Client: What is the target, and where does the binder sit?

Target sequence: MRKNVVLDPGHGGQDPGAIGVNGLQEKKVNWDVANIVKEQLAGYDCVVHIMQPSCTNPNSTSSDELRLPVKYANNIKADFYLSVHENAGGGTGFESHVYTHPSELALKYQDAIHNEVAAYMAKFGFRDRGKRRSNFYVLRETNMPAVLLENLFIDSAANAAALQNPEFLHGLGNAIAYGIVLALGLKKI

Starting binder: VIDEEEADFEELLDTVFANSKLSSSEKKRLRRLARRFFRAFARSGGGSSKARKAIRRFFRALRKAVKKGKLSKSKARSIMRFMRKFV

The predicted pose of the binder on its target:
Amino acid sequence: MRKNVVLDPGHGGQDPGAIGVNGLQEKKVNWDVANIVKEQLAGYDCVVHIMQPSCTNPNSTSSDELRLPVKYANNIKADFYLSVHENAGGGTGFESHVYTHPSELALKYQDAIHNEVAAYMAKFGFRDRGKRRSNFYVLRETNMPAVLLENLFIDSAANAAALQNPEFLHGLGNAIAYGIVLALGLKKI
Amino acid sequence: VIDEEEADFEELLDTVFANSKLSSSEKKRLRRLARRFFRAFARSGGGSSKARKAIRRFFRALRKAVKKGKLSKSKARSIMRFMRKFV
């Protein structure tokens, strides 16, 4: 039976997320990364669901963008949930989060995904801010292993330049996808 | 004992406030309001009406600081973006 993977590109609709260098919107970067991940996973034995409420409701609120992807993932009993974000607030680098009381699978999936992404980031000198635990809504309220990624700081000049580079984003999406492949033991089809 | 999420938030505030025009007392008040949210949130195990009231009060104080030119709009947005992930 093929695994169901839900990708949640953070924010959307009326909520742009963070606004970074040159007006770069977090929701746009999150969407692009999620689609690259989906494209890379298409060659593997899984079903990928990108859940973005603004795709069917352009007036989707911040609350809708936070809660509806979780409701969808729980309803279909997805095997894995990935929330995709870009950080803000004057820092630099990459970090990942799982729930404050994570399952063993959530920890294993975080390890696999985090290590692949951190290794990719290290090629460009981007710092690894570590594997973290947080009581975020999407991590707390999902009924399956869930990981949230903060993929660099959209308000850092160096980080934002990378996020605006299509080749960098493609490599980032590949690293995330391969981390998911390792985590879930997916096979090429 | 400070959990990782509150420590992450304190680091965010340190970065954002360092380049602001906020006075020492204004920074202390904002930190106090934020800590009230985290205490209410921790006691409820999630988003309660008390935690939601506390976060709205904190956001109102941030918006006032922006309106007075003490804090940039983008920096206030960064803080609000972080806290919205909880509720």

Consultant: The target is a cell wall hydrolase, or autolysin, from Desulfofarcimen acetoxidans, an enzyme of the kind that cuts bacterial cell walls. Everything here, structures and outcomes alike, is computed; no assay stands behind it. The site is mixed: loops at His11 to Ala18, Glu86 to Gly90 and Ser134 to Phe136, acidic Glu26 and Glu150, and basic Arg132 and Arg140. The binder is an 87-residue helical minibinder that faces it mainly with helices 1 and 4, plus Phe41 from helix 2.

Client: The first round takes glutamate 5 to aspartate, phenylalanine 82 to glutamate and phenylalanine 86 to tryptophan. What do the old residues do?

Consultant: On helix 1, Glu5 hydrogen-bonds to the target's Asn135 backbone. On helix 4, Phe82 lies against Phe136, while Phe86 covers Asn135 and Phe136 and its backbone bonds to Arg140. The trio scores far below the start, which remains the running best. The model finds no reliable placement, so there are no new contacts to read. One plausible problem is Glu82, which brings a charge to aromatic Phe136.

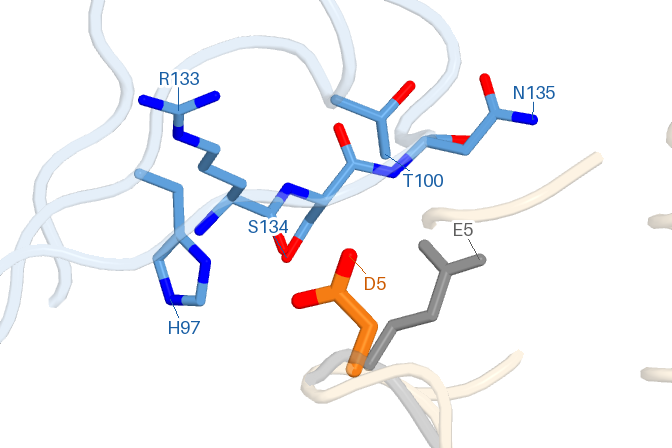
Glutamate 5 to aspartate near the target's Ser134 and Asn135, with the old side chain gray, the new one orange and target residues blue. Only one of the repeated predictions is pictured each time, with dashes for its possible hydrogen bonds; the discussion ignores those that don't recur across predictions.

Client: Next, from the same start: glutamate 5 to phenylalanine, phenylalanine 86 to tryptophan and valine 87 to alanine?

Consultant: Glu5 and Phe86 have the roles just described, and the backbone of Val87, at the chain's end, bonds to the target's Arg67. Predicted binding is much weaker, and the running best stands. Again the pose is unreliable. Phe5 cannot replace glutamate's hydrogen bond to Asn135, which may contribute, but the three mutations are not separated.

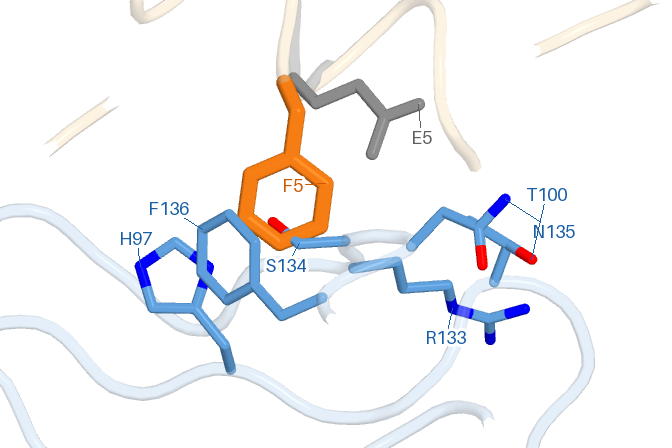
Glutamate 5 to phenylalanine, laid onto the earlier pose near the target's Asn135 and Phe136.

Client: And threonine 15 to asparagine with phenylalanine 82 to histidine?

Consultant: Thr15, on helix 1, rests on the target's Gly90, and Phe82 on Phe136. This pair is predicted to bind better and becomes the running best. Asn15 and His82 keep those same neighbors, so the contacts don't explain the gain, nor show which mutation earns it.

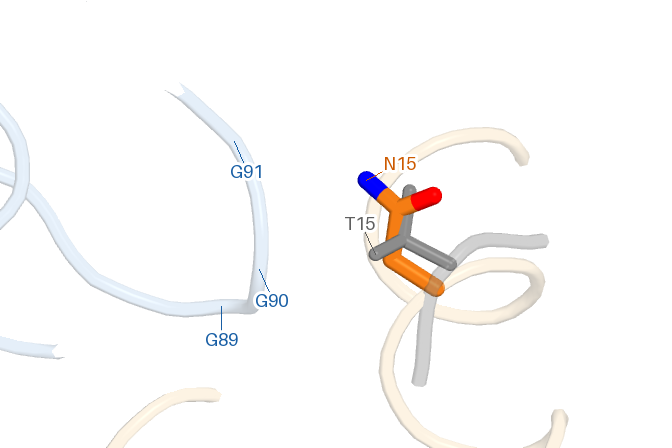
Threonine 15 to asparagine beside the target's Gly89, Gly90 and Gly91.

Client: On that design, what about glutamate 5 to leucine, arginine 84 to valine and phenylalanine 86 to aspartate?

Consultant: Glu5 now touches Ser134 as well as Asn135, Arg84 on helix 4 only grazes Ser62 and Leu66, and Phe86 still covers Asn135 and Phe136. The combination is far inferior by the score, so it is dropped. No dependable complex emerges. Asp86 would swap an aromatic surface for a charge beside Phe136, a possible cause among three mutations.

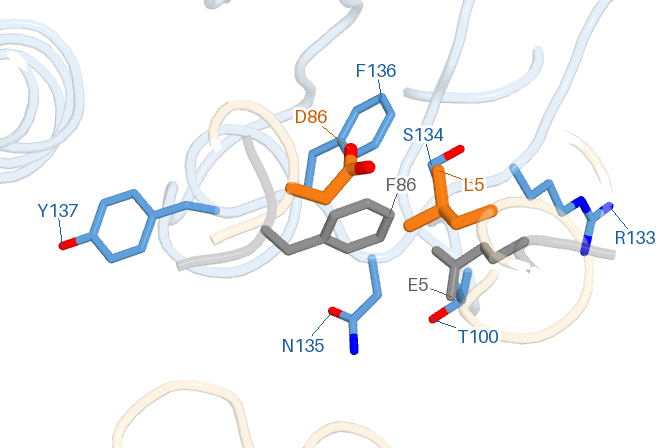
Phenylalanine 86 to aspartate and glutamate 5 to leucine, laid onto the earlier pose near the target's Asn135 and Phe136.

Client: Then arginine 77 to histidine and arginine 81 to phenylalanine?

Consultant: Both sit on helix 4. Arg77 lies on the target's Ile19; Arg81 forms salt bridges with Glu26 and Glu150 and hydrogen-bonds to the backbone of Glu86. The double mutant is predicted to bind worse, leaving the running best unchanged. His77 finds no lasting contact, and Phe81 shifts to Asp15 and Gly17. Uncharged phenylalanine cannot pair with the two glutamates, which probably matters, though His77 may share the blame.

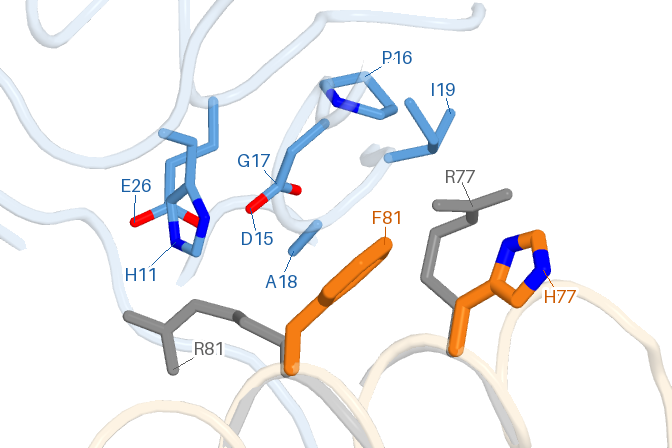
Arginine 81 to phenylalanine and arginine 77 to histidine near the target's Asp15, Ala18, Ile19 and Glu26.

Client: A single mutation now: serine 78 to threonine?

Consultant: Ser78, on helix 4, sits against the target's Ala88. The change is predicted to be helpful, and threonine 78 joins the running best. Thr78 keeps Ala88, while Arg77 gains Pro16; Val16 and His82 lose their contacts with Gly89 and Phe136. Threonine's extra methyl group may suit small, nonpolar Ala88.

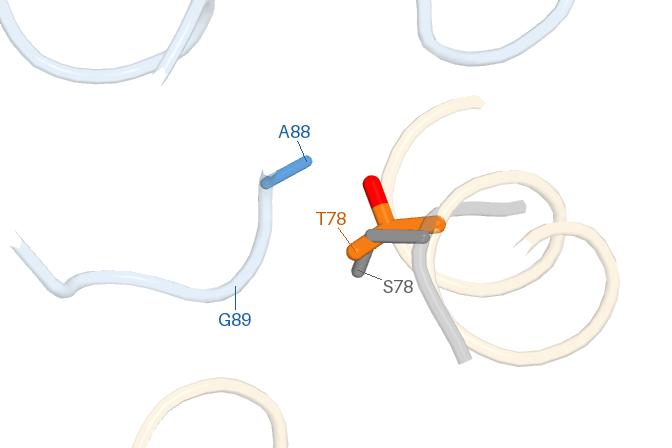
Serine 78 to threonine beside the target's Ala88 and Gly89.

Client: What about leucine 12 to methionine and phenylalanine 41 to tyrosine?

Consultant: Leu12, on helix 1, lightly meets Ala88 and Gly89. Phe41, on helix 2, covers the target's Asn135 and Arg140. The pair scores below the running best, which is retained. Met12 settles on Gly89, and Tyr41 gains hydrogen bonds to Asn135 but no longer covers Arg140. Losing that aromatic cover may cost more than the new polar bonds return, although the mutations aren't tested apart here.

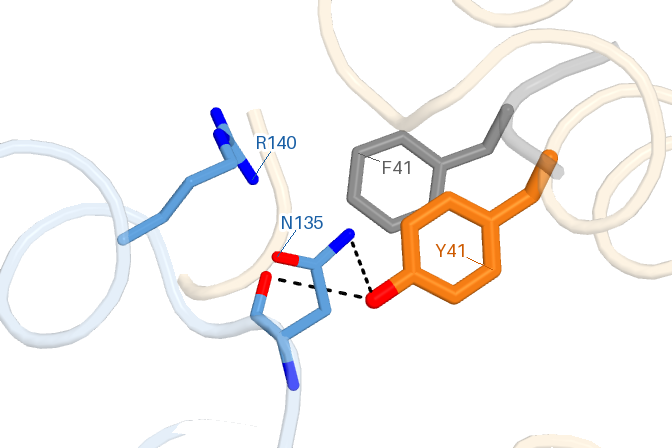
Phenylalanine 41 to tyrosine near the target's Asn135 and Arg140.

Client: Threonine 78 to valine, alone?

Consultant: Thr78 rests on Ala88. Predicted binding is essentially unchanged, so threonine stays in the running best. Val78 holds the same contact, though Arg77 loses Pro16. Valine has threonine's branched shape without its hydroxyl, so that hydroxyl seems dispensable.

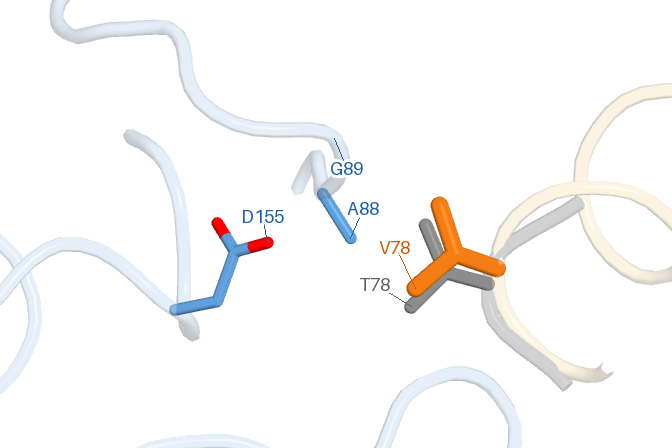
Threonine 78 to valine beside the target's Ala88 and Gly89.

Client: Next, aspartate 8 to asparagine, leucine 12 to phenylalanine and lysine 85 to valine?

Consultant: On helix 1, Asp8 forms a salt bridge with the target's Arg132. On helix 4, Lys85 touches His85 and Phe136, bridges to Glu150 and pairs backbone to backbone with Tyr137. Leu12 makes only light contact. The trio is predicted to be very harmful and is not kept. Its pose is too uncertain to interpret. Asn8 lacks the charge that attracts Arg132, but whether that drives the result is unclear.

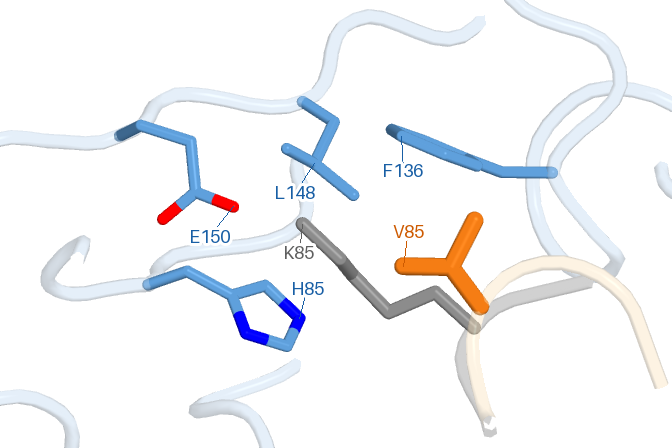
Lysine 85 to valine, laid onto the earlier pose near the target's His85, Phe136 and Glu150.

Client: And glycine 46 to proline, phenylalanine 86 to asparagine and valine 87 to leucine?

Consultant: Gly46, in a loop, barely reaches Arg140. Phe86 covers Asn135 and Phe136, and the backbones of Phe86 and Val87 bond to Arg140 and Arg67. The design drops far below the running best, which holds. Both backbone bonds survive, and Pro46 now leans on Arg140, but Asn86 loses Asn135. Elsewhere, Phe41 leaves Arg140 and Arg77 leaves Pro16 and Ile19. Asparagine's smaller, polar side chain may cover this patch poorly; the other two mutations remain possible contributors.

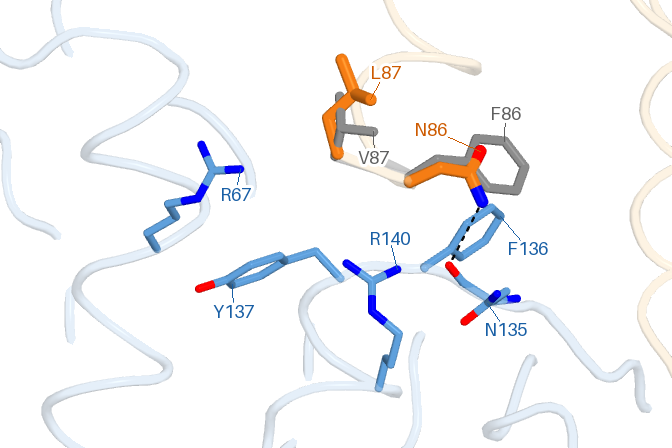
Phenylalanine 86 to asparagine and valine 87 to leucine near the target's Arg67, Asn135, Phe136 and Arg140.

Client: Glutamate 5 to aspartate, serine 74 to alanine and arginine 81 to lysine?

Consultant: Glu5 bonds to Asn135's backbone, Ser74 on helix 4 just brushes Ile19, and Arg81 bridges to Glu26 and Glu150. The trio is superior by the score and becomes the running best. Asp5 keeps the Asn135 bond and adds one to Ser134. Lys81 keeps both salt bridges and reaches His11; Ala74 still only brushes Ile19. His82 also gains a bond to Ala88's backbone. Preserving the charge at 5 and 81 likely helps, but no single mutation can claim the gain.

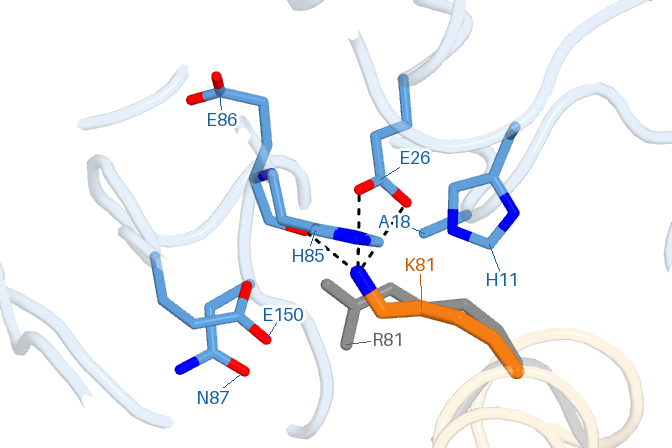
Arginine 81 to lysine near the target's His11, Glu26, Glu86 and Glu150.

Client: Phenylalanine 41 to lysine, on its own?

Consultant: Phe41 covers the target's Asn135 and Arg140. Predicted binding is far weaker, so phenylalanine stays. Lys41 merely grazes Asn135. It lacks the aromatic surface and brings positive charge towards Arg140, a likely mismatch. With only one mutation, the loss belongs to this position.

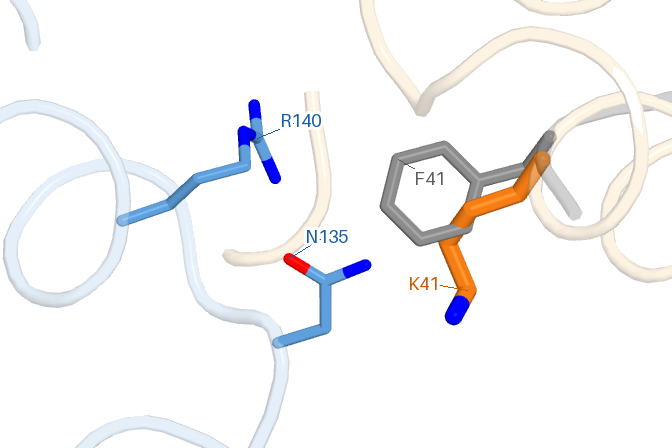
Phenylalanine 41 to lysine near the target's Asn135 and Arg140.

Client: Leucine 12 to methionine, methionine 80 to isoleucine and lysine 85 to leucine?

Consultant: Leu12 lightly meets Ala88 and Gly89, Met80 on helix 4 has no steady target contact, and Lys85 touches Phe136, pairs with Tyr137 and bridges to Glu150. Together they score above the running best and replace it. Met12 and Ile80 behave as their predecessors did. Leu85 keeps Phe136 and the backbone pairing but gives up the salt bridge, while Arg84 gains a hydrogen bond to Ser62. Leucine's nonpolar surface may suit Phe136, though the credit is shared.

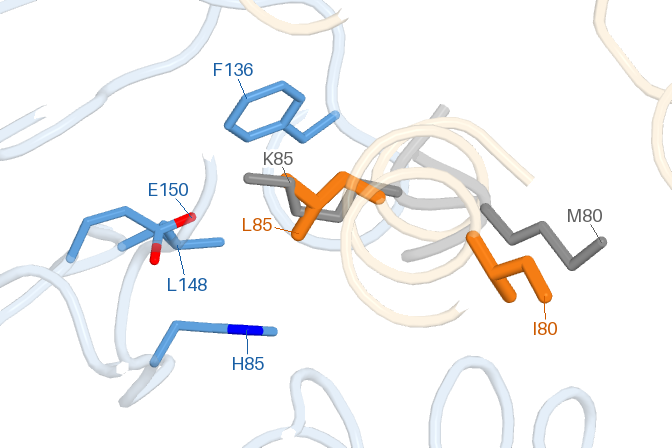
Lysine 85 to leucine and methionine 80 to isoleucine near the target's His85, Phe136 and Glu150.

Client: Leucine 13 to methionine, glycine 46 to proline and glycine 47 to glutamine?

Consultant: None of the three old residues, one on helix 1 and two in a loop, holds steady contact with the target. The trio is predicted to be harmless but no improvement, so the running best continues. Pro46 and Gln47 only graze Arg140 and Arg67, and Met13 touches nothing. Asp8 loses its bridge to Arg132. Such light contacts plausibly change little.

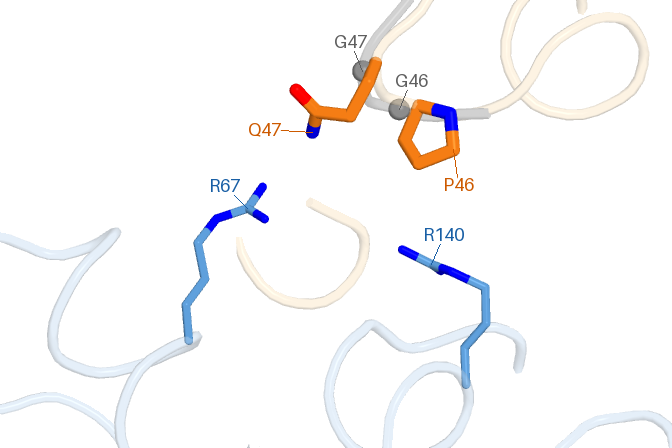
Glycine 46 to proline and glycine 47 to glutamine near the target's Arg67 and Arg140.

Client: Aspartate 5 to leucine, lysine 81 to glutamate and leucine 85 to phenylalanine?

Consultant: Asp5 bonds to Ser134 and Asn135, Lys81 bridges to Glu26 and Glu150, and Leu85 rests on Phe136. This round is much inferior by the score, and the running best survives it. The prediction offers no trustworthy arrangement. Glu81 would set negative charge against two target glutamates, a likely fault, but the other mutations may add to it.

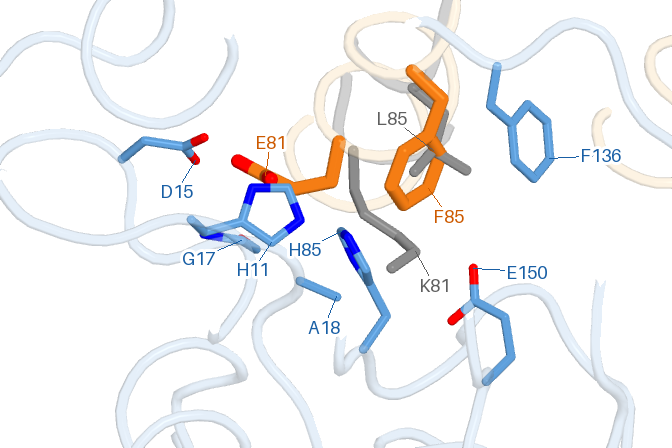
Leucine 85 to phenylalanine and lysine 81 to glutamate, laid onto the earlier pose near the target's His11, Phe136 and Glu150.

Client: Leucine 85 to glycine, alone?

Consultant: Leu85 touches Phe136 and pairs through its backbone with Tyr137. The mutation is predicted to be severely harmful, so leucine remains. Gly85 keeps the backbone pairing but not Phe136, and Lys81 loses its bond to His85. Glycine has no side chain to cover Phe136, the probable reason.

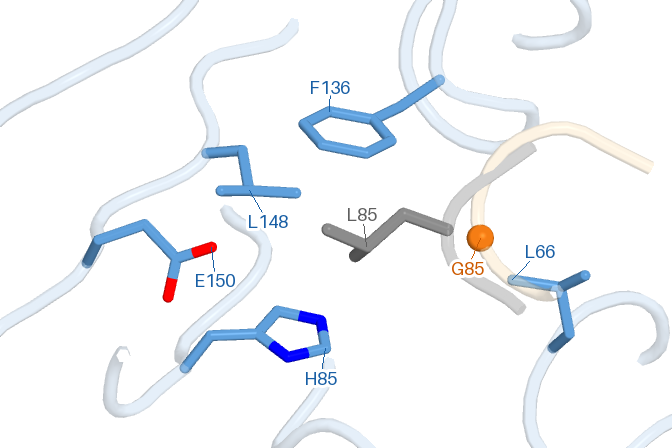
Leucine 85 to glycine near the target's His85, Phe136 and Glu150.

Client: Aspartate 8 to glutamate, arginine 84 to valine and valine 87 to leucine?

Consultant: Asp8 bridges to Arg132, Arg84 bonds to Ser62, and Val87 barely meets Leu66 and Tyr137. The score hardly moves, and the running best is kept. Glu8 retains Arg132 but comes near like-charged Glu95. Val84 loses the Ser62 bond, while Leu87's backbone bonds to Arg67. These small gains and losses may cancel.

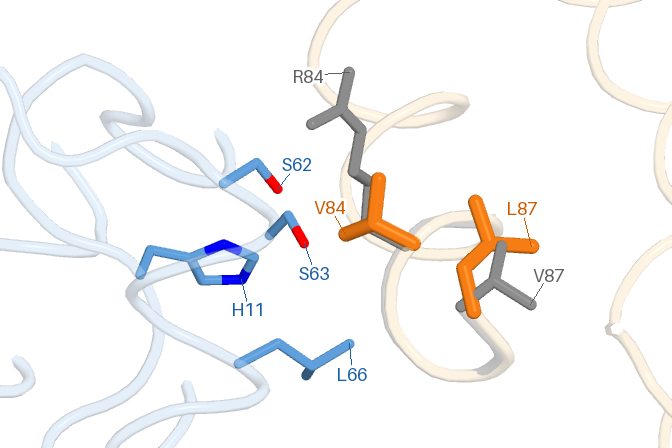
Arginine 84 to valine and valine 87 to leucine near the target's His11, Ser62 and Leu66.

Client: Glutamate 10 to glutamine, phenylalanine 41 to lysine and lysine 81 to histidine?

Consultant: Glu10, on helix 1, has no steady contact; Phe41 covers Asn135 and Arg140; Lys81 bridges to Glu26 and Glu150. Predicted binding falls a long way, and the running best is untouched. His81 bonds to His11 and Glu26 but loses both salt bridges, Lys41 again grazes Asn135, and Gln10 stays idle. Lys41 is severely harmful alone, so it may explain much of this; His81 can't be judged separately.

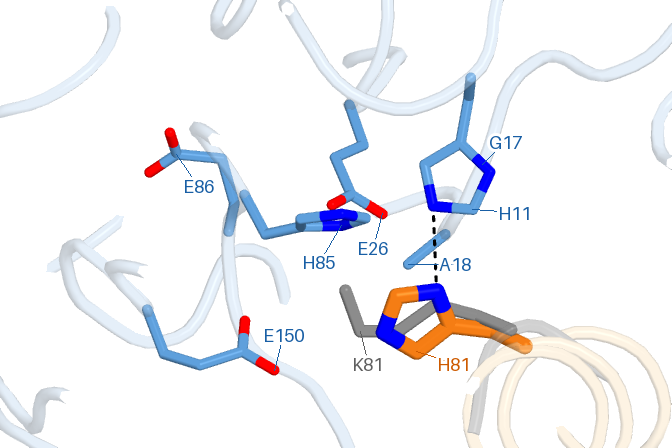
Lysine 81 to histidine near the target's His11, Glu26, Glu86 and Glu150.

Client: Which design finishes on top?

Consultant: The one carrying methionine 12, isoleucine 80 and leucine 85. It is predicted to bind far better than the start, with a confidently modelled interface.

Final binder: VIDEDEADFEEMLDNVFANSKLSSSEKKRLRRLARRFFRAFARSGGGSSKARKAIRRFFRALRKAVKKGKLSKAKARTIIKHMRLFV

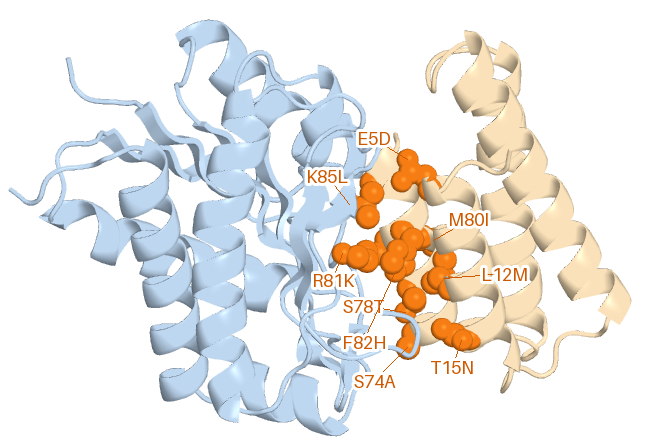
The whole final complex, target pale blue and binder pale orange, with side chains that differ from the start as orange spheres.

Client: So what does this target want from a binder?

Consultant: The predictions favor an aromatic at 41 over Asn135 and Arg140; lysine there fails alone, and tyrosine does worse in a pair. Position 85 needs a side chain against Phe136: leucine works, glycine fails alone, and valine and phenylalanine fail only in mixed rounds. Position 81 favors a long, positive side chain facing Glu26 and Glu150; phenylalanine, glutamate and histidine all appear in losing combinations.

At 78, a small branched side chain suits Ala88, with threonine and valine about equal. Position 5 favors a short acid that bonds near Ser134 and Asn135, rather than leucine or phenylalanine. Phenylalanine is the safe choice at 86, since every round replacing it loses, though never in isolation. Histidine at 82 is compatible with Phe136, whereas glutamate is suspect. Arg77 looks worth keeping for Pro16 and Ile19, and an acid at 8 for Arg132, both with less certainty. Above all, avoid stripping side chains off Phe136, or setting positive charge by Arg140 and negative charge by Glu26 and Glu150.